The target was a bacterial GIY-YIG domain-containing protein, possibly a single domain of a longer chain. Its site comprised a stretch of strand rich in aliphatic and aromatic residues, together with the neighboring helices and loops.

Target sequence: MNYIYILFSNKDKRTYVGSTTDLNRRLSEHQTGKVKATKYRRPLILIYYEKYVSLKEARKREKYLKSSAGRKFIKKNNIVKYNGE

Starting antibody Fv: VH: EVQLVESGGGLVQPGGSLRLSCAASGFTFSDYYMNWVRQAPGKGLEWVGEIYLSENSYTTHYAESVKGRFTISRDDSKNSLYLQMNSLKTEDTAVYYCARSSPYLLGRDNPELGLAPWGQGTTVTVSS VL: DIVMTQTPLSLSVTPGQPASISCKSSQSLNLFNGYILLNWVLQKPGQSPQRLIYEASNRASGVPDRFSGSGSGTDFTLKISRVEAEDVGVYYCMQFLGLPTFGQGTKLEIK

Backbone model:
């Protein structure tokens, strides 16, 4: 199983898109400061994830969500529930 | 009133094919994942498969028991979900339900998590 | 695949008495942020399945407060504080951390 996930940073109010085969382990690594890209962006909240059996489909989706079109999708679908807007 | 109505069930011989439909109303169909779940006579529920959204390239996933034989599709312009069943086996005899699910939007007060609602079901009988 | 195991598979209860159904998963269903990817589904006789409990403990709309869910990790429980005649049916736990899978079901009957 390939997971595509979105974290929201309460520090900078921006999102982070990542992928993993072990969602709980990877989330723990983010929360404990073991991921260089997000270490100084904590606290982080998991706000969205998707499941893909195919690695090809997961990589395609990850690319999309990291793009400017993907950021518009996140905002349009009110995925950032934490903001209450 | 969110509604899902399955149709296309019937009697078919082993090795045959059948196409099921699910008509959706009362919600924005194109915003939701759709699922097929079946129940063999006197047995429990078995998830059959799912289909994602156009923005996910309509990605599908299947239970191992049906992979390679069943194909899920959707037509968002007709608010319709389909299940194409090929190479049918007697073990495929069941009531087939369609069920809505949302993309996993993690947040407080998300009452759309999981499979809800469910249709009334359509019966498929695979018998010689 | 994540295997879901229910006990008991059948339960006969005197009206007004409590009932308890156990569900165990082959993997933890917890997400680190505290989300629990386990639901309970009820199928009443002659009816389609309906969602009863979501995220292990939250009642779906219209579900009476005599129903409660609890548990985390791999161990989950559905309780009915006072069983009524309308509660008859088959109860399933299901997970959606991986590809969805159901428990075998627990048939609740009135004694």
């Amino acid at each position: 199983m390939n997971y595509i996930y979105i974290l929201f940073s309460n520090k900078d109010k921006r999102t982070y898109v990542g992928s993993t085969t072990d969602l709980n382990r990877r989330l723990s690594e983010h929360q404990t400061g073991k991921v260089k890209a997000t270490k100084y962006r904590r606290p982080l909240i998991l706000i969205y994830y998707e499941k893909y059996v195919s690695l090809k489909e997961a990589r395609k989706r990850e690319k999309y969500l990291k793009s400017s079109a993907g950021r518009k999708f996140i905002k349009k679908n009110n995925i950032v529930k934490y903001n209450g807007e | 009133e969110v509604q899902l109505v399955e149709s296309g069930g019937g009697l078919v011989q082993p090795g045959g094919s059948l196409r099921l439909s699910c008509a959706a109303s009362g919600f924005t169909f194109s915003d939701y994942y759709m699922n097929w779940v079946r129940q063999a006579p006197g047995k429990g529920l078995e998830w059959v498969g799912e289909i994602y959204l156009s923005e996910n390239s309509y990605t599908t996933h299947y239970a191992e028991s049906v992979k390679g034989r069943f194909t899920i599709s959707r037509d968002d312009s007709k608010n319709s979900l389909y299940l194409q069943m090929n190479s049918l086996k007697t073990e495929d005899t069941a009531v087939y339900y369609c069920a809505r699910s949302s993309p996993y939007l993690l947040g407080r007060d998300n009452p759309e998590l999981g499979l809800a609602p469910w249709g009334q079901g359509t019966t498929v009988t695979v018998s010689s | 695949d994540i295997v879901m195991t229910q006990t008991p598979l059948s339960l006969s209860v005197t009206p007004g008495q409590p009932a308890s159904i156990s569900c165990k998963s082959s993997q933890s269903l917890n997400l680190f942020n505290g989300y629990i990817l386990l639901n309970w589904v009820l199928q009443k006789p002659g009816q389609s399945p309906q969602r009863l409990i979501y995220e292990a403990s939250n009642r779906a709309s219209g579900v009476p407060d005599r129903f409660s869910g609890s548990g985390s990790g791999t161990d989950f429980t559905l309780k009915i504080s006072r069983v009524e005649a309308e509660d008859v049916g088959v109860y399933y736990c299901m997970q959606f951390l991986g590809l969805p899978t159901f428990g075998q079901g627990t048939k609740l009957e009135i004694k």

All structures and binding effects described here were inferred by computation, not observed in experiments. Antibody residues carry the prefix HC (heavy chain) or LC (light chain), and unprefixed residues belong to the target. Numbering is sequential along each chain.

At the start, CDR-H3 lay along the strand from L46 to K51, and CDR-H2 reached from E50 and Y52 to K60, R61 and F73 in the helices. CDR-L1 met the helix spanning L23 to Q31, while CDR-L3 contacted M1, Y3, K51 and V53. Each candidate was made from, and compared with, the best design so far, called the parent sequence.

Candidate 1 combined LC F32L and LC L97I. The phenylalanine had rested against L27, S28 and Q31 with its backbone hydrogen-bonded to N24, and the leucine had contacted Y3. Predicted binding was essentially unchanged, and the parent sequence was kept. LC L32 exchanged N24 and S28 for L44 and L46, LC I97 bonded through its backbone to Y49, and several heavy-chain contacts shifted. Gains and losses may have cancelled.

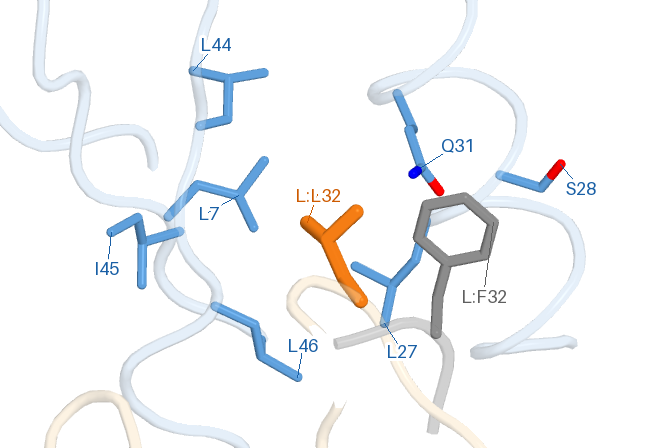
LC F32L near L27, Q31, L44 and L46, with the old side chain in gray, the new one in orange and target residues in blue. Here and below, any dashes link polar atoms that lie close in one sampled model; the discussion ignores those that don't recur across predictions.

Candidate 2 carried HC E55D and LC L97M. The CDR-H2 glutamate had touched F73 and made a backbone hydrogen bond to R61, while the CDR-L3 leucine had lain against Y3. The pair ranked higher and became the parent sequence. HC D55 kept both contacts, LC M97 retained only a backbone bond to Y3, and HC R108 gained a bond to the N78 backbone. These small differences did not clearly explain the gain or single out either edit.

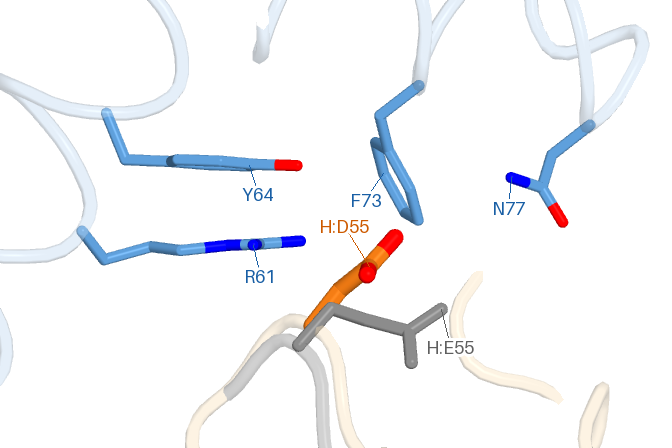
HC E55D with R61, Y64, F73 and N77.

Candidate 3 was HC Y52Q, at a CDR-H2 tyrosine that had leaned on target K51 and Y52 and hydrogen-bonded to the K51 backbone. Predicted binding was greatly reduced. Glutamine preserved the bond but not the packing, and HC N56 and HC H61 lost contacts as well. The ring probably both covered the target surface and supported its neighbors.

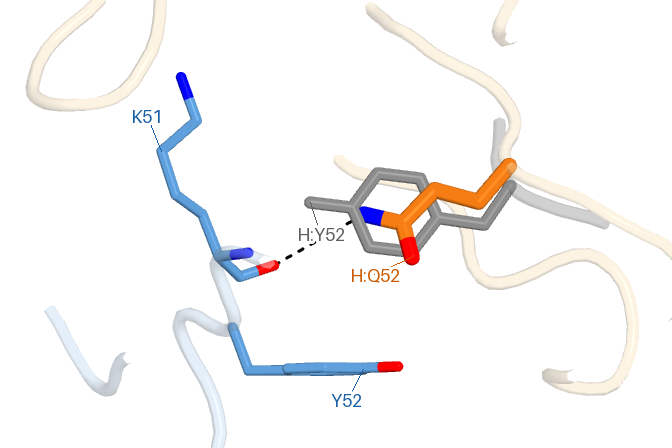
HC Y52Q beside target K51 and Y52.

In candidate 4, LC L31N replaced a CDR-L1 leucine that had been in contact with L23. The edit was expected to reduce affinity and was dropped. Asparagine only grazed L46, and the adjacent LC F32 lost Q31. A polar amide was probably a poor substitute among the target's leucines.

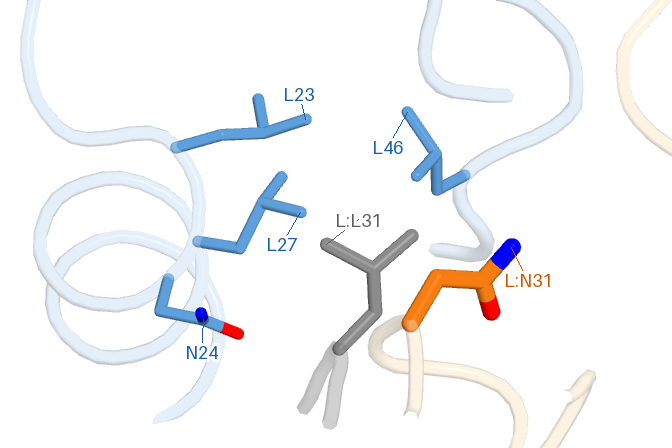
LC L31N with L23, N24, L27 and L46.

Candidate 5 brought together HC D55E, HC P103D and HC R108K. The aspartate had met R61 and F73, the proline had brushed Y48 and Y49, and the arginine had bonded to the backbone of N78 and I79. This candidate was inferior by the score. HC E55 and HC D103 formed salt bridges with K76 and K51, respectively, and HC K108 engaged N77. The new charge pairs may not have repaid the loss of proline's rigidity, although no single edit could be blamed.

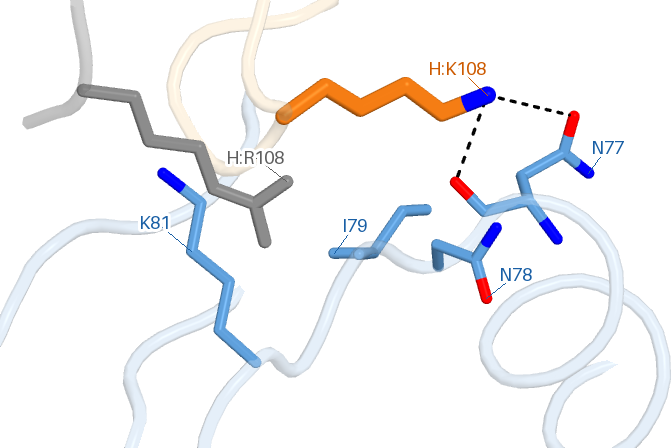
HC R108K near N77, N78, I79 and K81, with the old binder overlaid on the new pose.

Candidate 6 introduced HC L106F and HC G107F in CDR-H3. The leucine had nestled against L46 and I47, pairing its backbone with that of I47, and the glycine had just reached Y82. The edits were predicted to diminish binding. HC F107 made fuller contact with Y82, but HC F106 lost the backbone bond and nearly all its packing. Two adjacent rings may have been too bulky for the loop to sit against the strand.

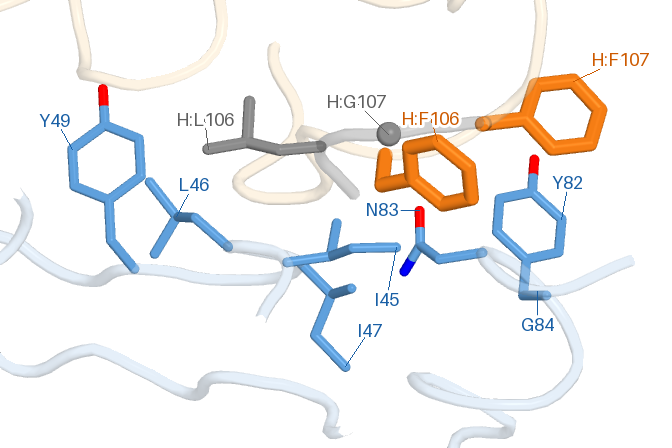
HC L106F and HC G107F with L46, I47, Y49 and Y82.

Candidate 7 contained HC D31N, LC N33E and LC L99F. Previously, HC D31 had made slight contact with N77 and LC N33 with I45 and L46, while LC L99 had covered M1 and V53. The combination ranked lower. LC F99 kept the same partners, neither HC N31 nor LC E33 held a steady contact, and HC H61 lost its packing with target Y52 and its bond to V53. A charge beside nonpolar I45 and L46 was one possible cause.

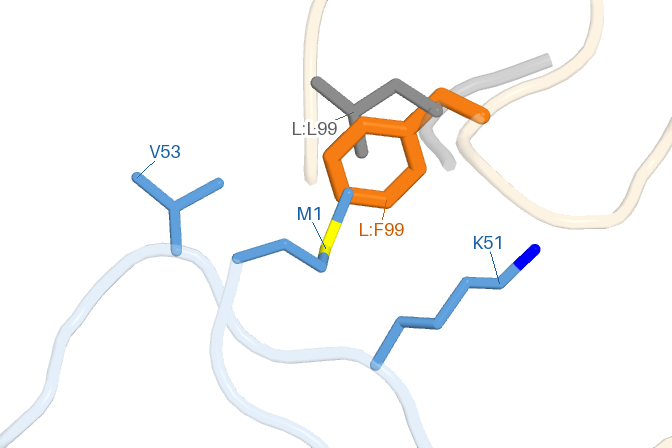
LC L99F near M1, K51 and V53.

Candidate 8 made the single edit HC L106E, at the leucine seated on L46 and I47. It was far inferior by the score. Glutamate kept only a marginal contact with I47, and the backbone pairing disappeared. Burying a carboxylate on a nonpolar surface is costly, which likely loosened the loop from the strand.

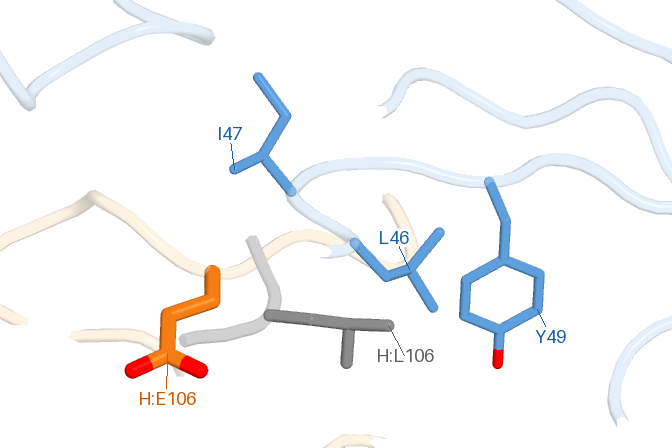
HC L106E with L46, I47 and Y49.

Candidate 9, LC Y35I, altered a CDR-L1 tyrosine that had only skimmed L46. It ranked about level with the parent sequence and was not adopted. Isoleucine made no lasting target contact, suggesting that this position contributed little to the interface.

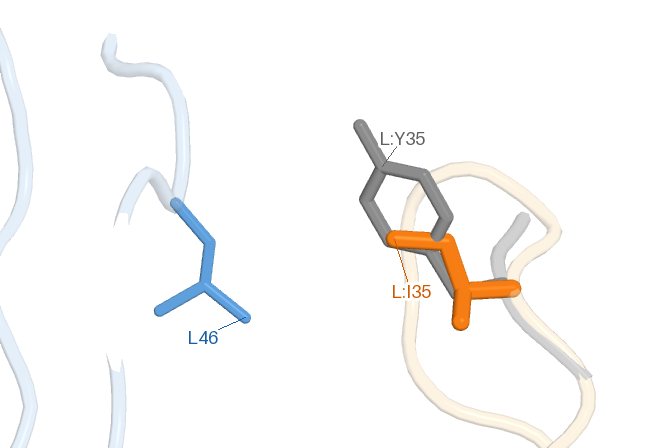
LC Y35I and target L46.

Candidate 10 joined HC Y33F, LC F96W and LC G98E. The tyrosine had lightly touched Y48 and E50, and both CDR-L3 residues had made backbone bonds to K51. Predicted binding was reduced. Both bonds survived, HC F33 settled against E50 and LC W96 added contacts with Y49, though HC R108 lost its bond to N78. The contacts, which mostly increased, did not explain the result.

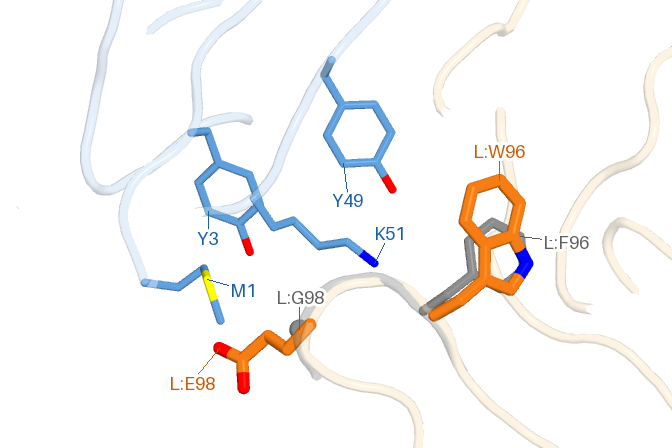
LC F96W and LC G98E with M1, Y3, Y49 and K51.

Candidate 11 paired HC L106I with LC L99G, changing the leucine on L46 and I47 and the leucine on M1 and V53. The pair was expected to reduce affinity sharply. HC I106 retained the packing and backbone bond and also reached Y49, whereas LC G99 lost V53 and scarcely met M1. Removal of the light-chain side chain was the likelier cause, though it was not tested alone.

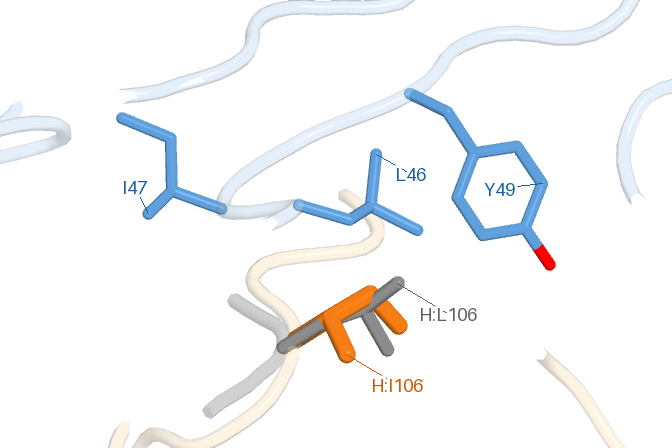
HC L106I with L46, I47 and Y49.

In candidate 12, HC R108T shortened the CDR-H3 residue that had lain along N78 and I79 and bonded to their backbone. Predicted binding stayed about the same, so the parent sequence stood. Threonine had no steady contact with the target. The arginine's bonds were probably worth little, as is common where water competes for the same groups.

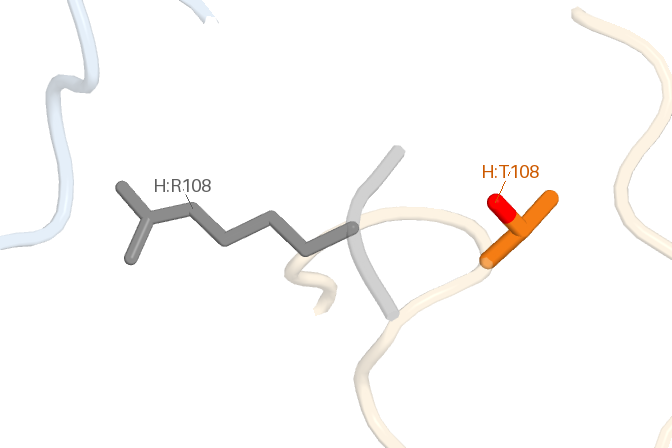
HC R108T, with the old binder overlaid on the new pose and no target residue near enough to draw.

Candidate 13 comprised HC N56Q, HC Y104S and LC N33Q. In the parent sequence, HC N56 had hydrogen-bonded to target E50 and Y52, HC Y104 had rested on Y48 and I79, and LC N33 had brushed I45 and L46. Predicted binding was improved, and all three edits were carried forward. HC Q56 kept the E50 bond and lay against E50 and R61. HC S104 paired its backbone with that of Y49, and LC Q33 covered I45 and L46 while bonding to the L46 backbone. A closer fit along the strand plausibly helped, but the share of each edit was unresolved.

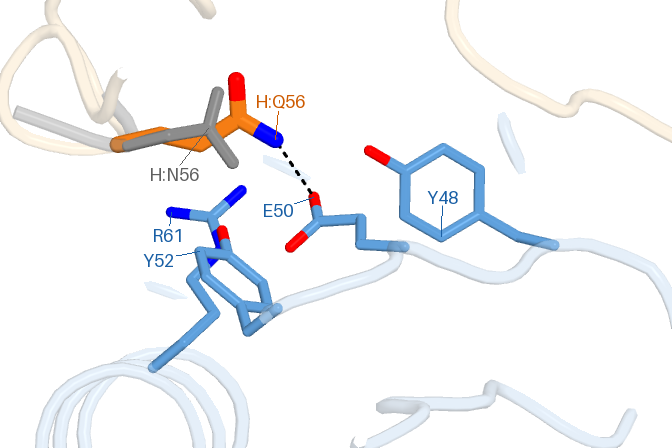
HC N56Q among target Y48, E50, Y52 and R61.

Candidate 14 was HC L105F, at a CDR-H3 leucine that had contacted Y48 and I79. This edit was predicted to boost binding and entered the parent sequence. The ring kept both partners and extended to F73 and N77, while HC G107 gained a backbone bond with I47 and HC D55 a salt bridge with R61. Phenylalanine appeared to fill the space between strand and helix more completely.

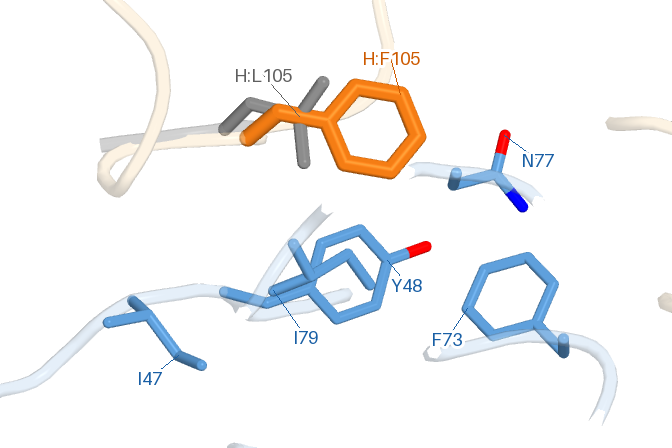
HC L105F with Y48, F73, N77 and I79.

Candidate 15, LC F32Y, added a hydroxyl to the ring that had faced L27, S28 and Q31. The ranking hardly moved, and the edit was not kept. Tyrosine hydrogen-bonded to Q31 but lost contact with S28, apparently an even trade.

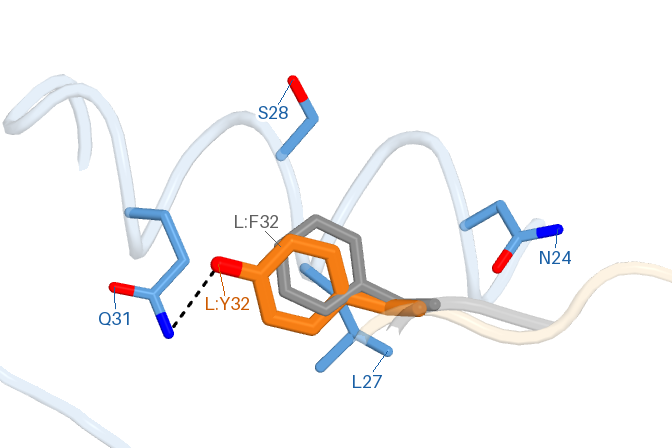
LC F32Y beside N24, L27, S28 and Q31.

Candidate 16 combined HC F105A with LC F32Y. The heavy-chain ring had spanned Y48, F73, N77 and I79, and the light-chain ring L27, S28 and Q31. The candidate ranked lower. Alanine reached only Y48, the bond between HC G107 and I47 was lost, and LC Y32 stayed on L27 and Q31. Because LC F32Y alone had been neutral, the decline most likely came from HC F105A.

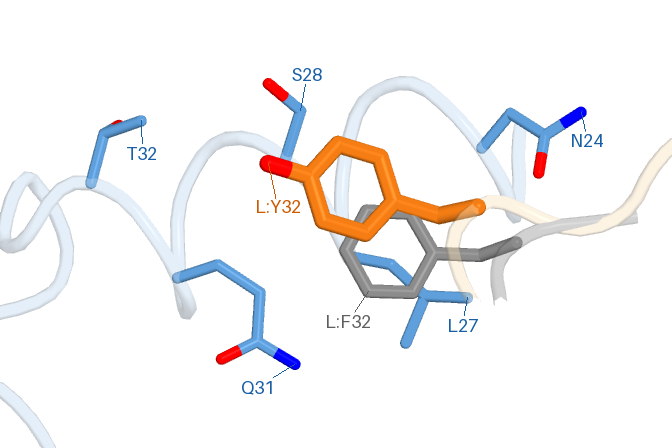
LC F32Y with N24, L27, S28, Q31 and T32.

Candidate 17 carried HC Q56N and HC S104H. The glutamine had bonded to E50 and touched R61, and the serine had sat against Y49. Predicted binding was effectively unchanged, leaving the parent sequence in place. HC N56 bonded to target E50 and Y52, and HC H104 to the Y49 backbone. Either amide seemed acceptable at HC position 56, and serine was not the only way to engage Y49.

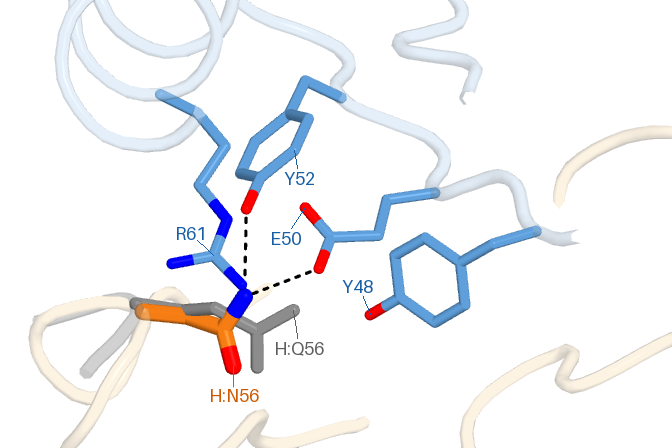
HC Q56N among target Y48, E50, Y52 and R61.

Candidate 18 applied HC Q56P and HC S104G to the same residues, which had contacted E50, R61 and Y49. It was neither clearly superior nor inferior by the score and was not retained. Proline lay against K60 and R61 without the E50 bond, and glycine paired with the Y49 backbone. HC D55 lost its salt bridge while HC D31 gained one with K76. Neither replaced side chain appeared essential, although such shifts may have compensated.

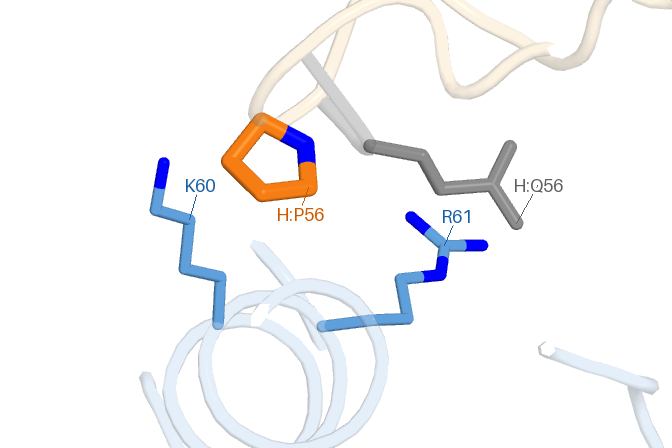
HC Q56P near K60 and R61, with the old binder overlaid on the new pose.

The best design overall was candidate 14, which held HC E55D, HC N56Q, HC Y104S, HC L105F, LC N33Q and LC L97M. It ranked far higher than the starting Fv, and its interface was predicted with confidence.

Final Fv: VH: EVQLVESGGGLVQPGGSLRLSCAASGFTFSDYYMNWVRQAPGKGLEWVGEIYLSDQSYTTHYAESVKGRFTISRDDSKNSLYLQMNSLKTEDTAVYYCARSSPSFLGRDNPELGLAPWGQGTTVTVSS VL: DIVMTQTPLSLSVTPGQPASISCKSSQSLNLFQGYILLNWVLQKPGQSPQRLIYEASNRASGVPDRFSGSGSGTDFTLKISRVEAEDVGVYYCMQFMGLPTFGQGTKLEIK

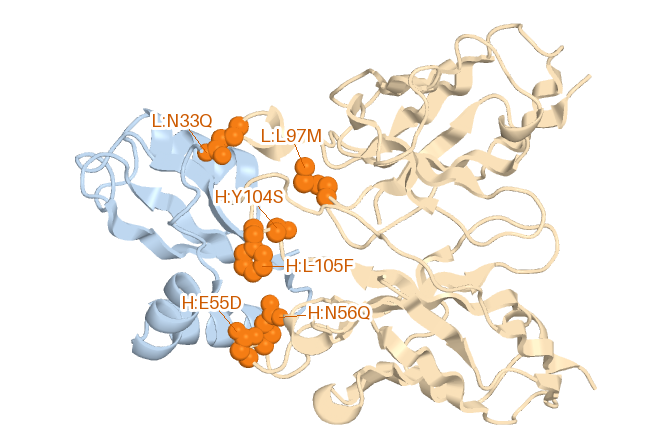
The whole final complex, with the target in pale blue, the binder in pale orange and side chains that differ from the start as orange spheres.

The predictions favored a binder that paired its CDR-H3 backbone with the target strand at I47 and surrounded that pairing with well-fitted nonpolar side chains. These were an aliphatic residue at HC 106 against L46 and I47, phenylalanine at HC 105 reaching from Y48 to F73 and I79, and tyrosine at HC 52 over target K51 and Y52. Leucine was favored at LC 31 beside L23 and, less certainly, at LC 99 on M1 and V53. Glutamine at LC 33 and a residue able to engage Y49 at HC 104 were supported only as part of a group. LC 32, LC 35, HC 56 and HC 108 tolerated the substitutions made in the neutral candidates.

The predictions argued against polar or charged replacements at HC 52, HC 106 and LC 31, against trimming HC 105 or probably LC 99, and against adjacent rings at HC 106 and HC 107. Extra salt bridges and hydrogen bonds did not reliably improve predicted binding, which appeared to depend more on keeping the strand and its hydrophobic surroundings closely covered.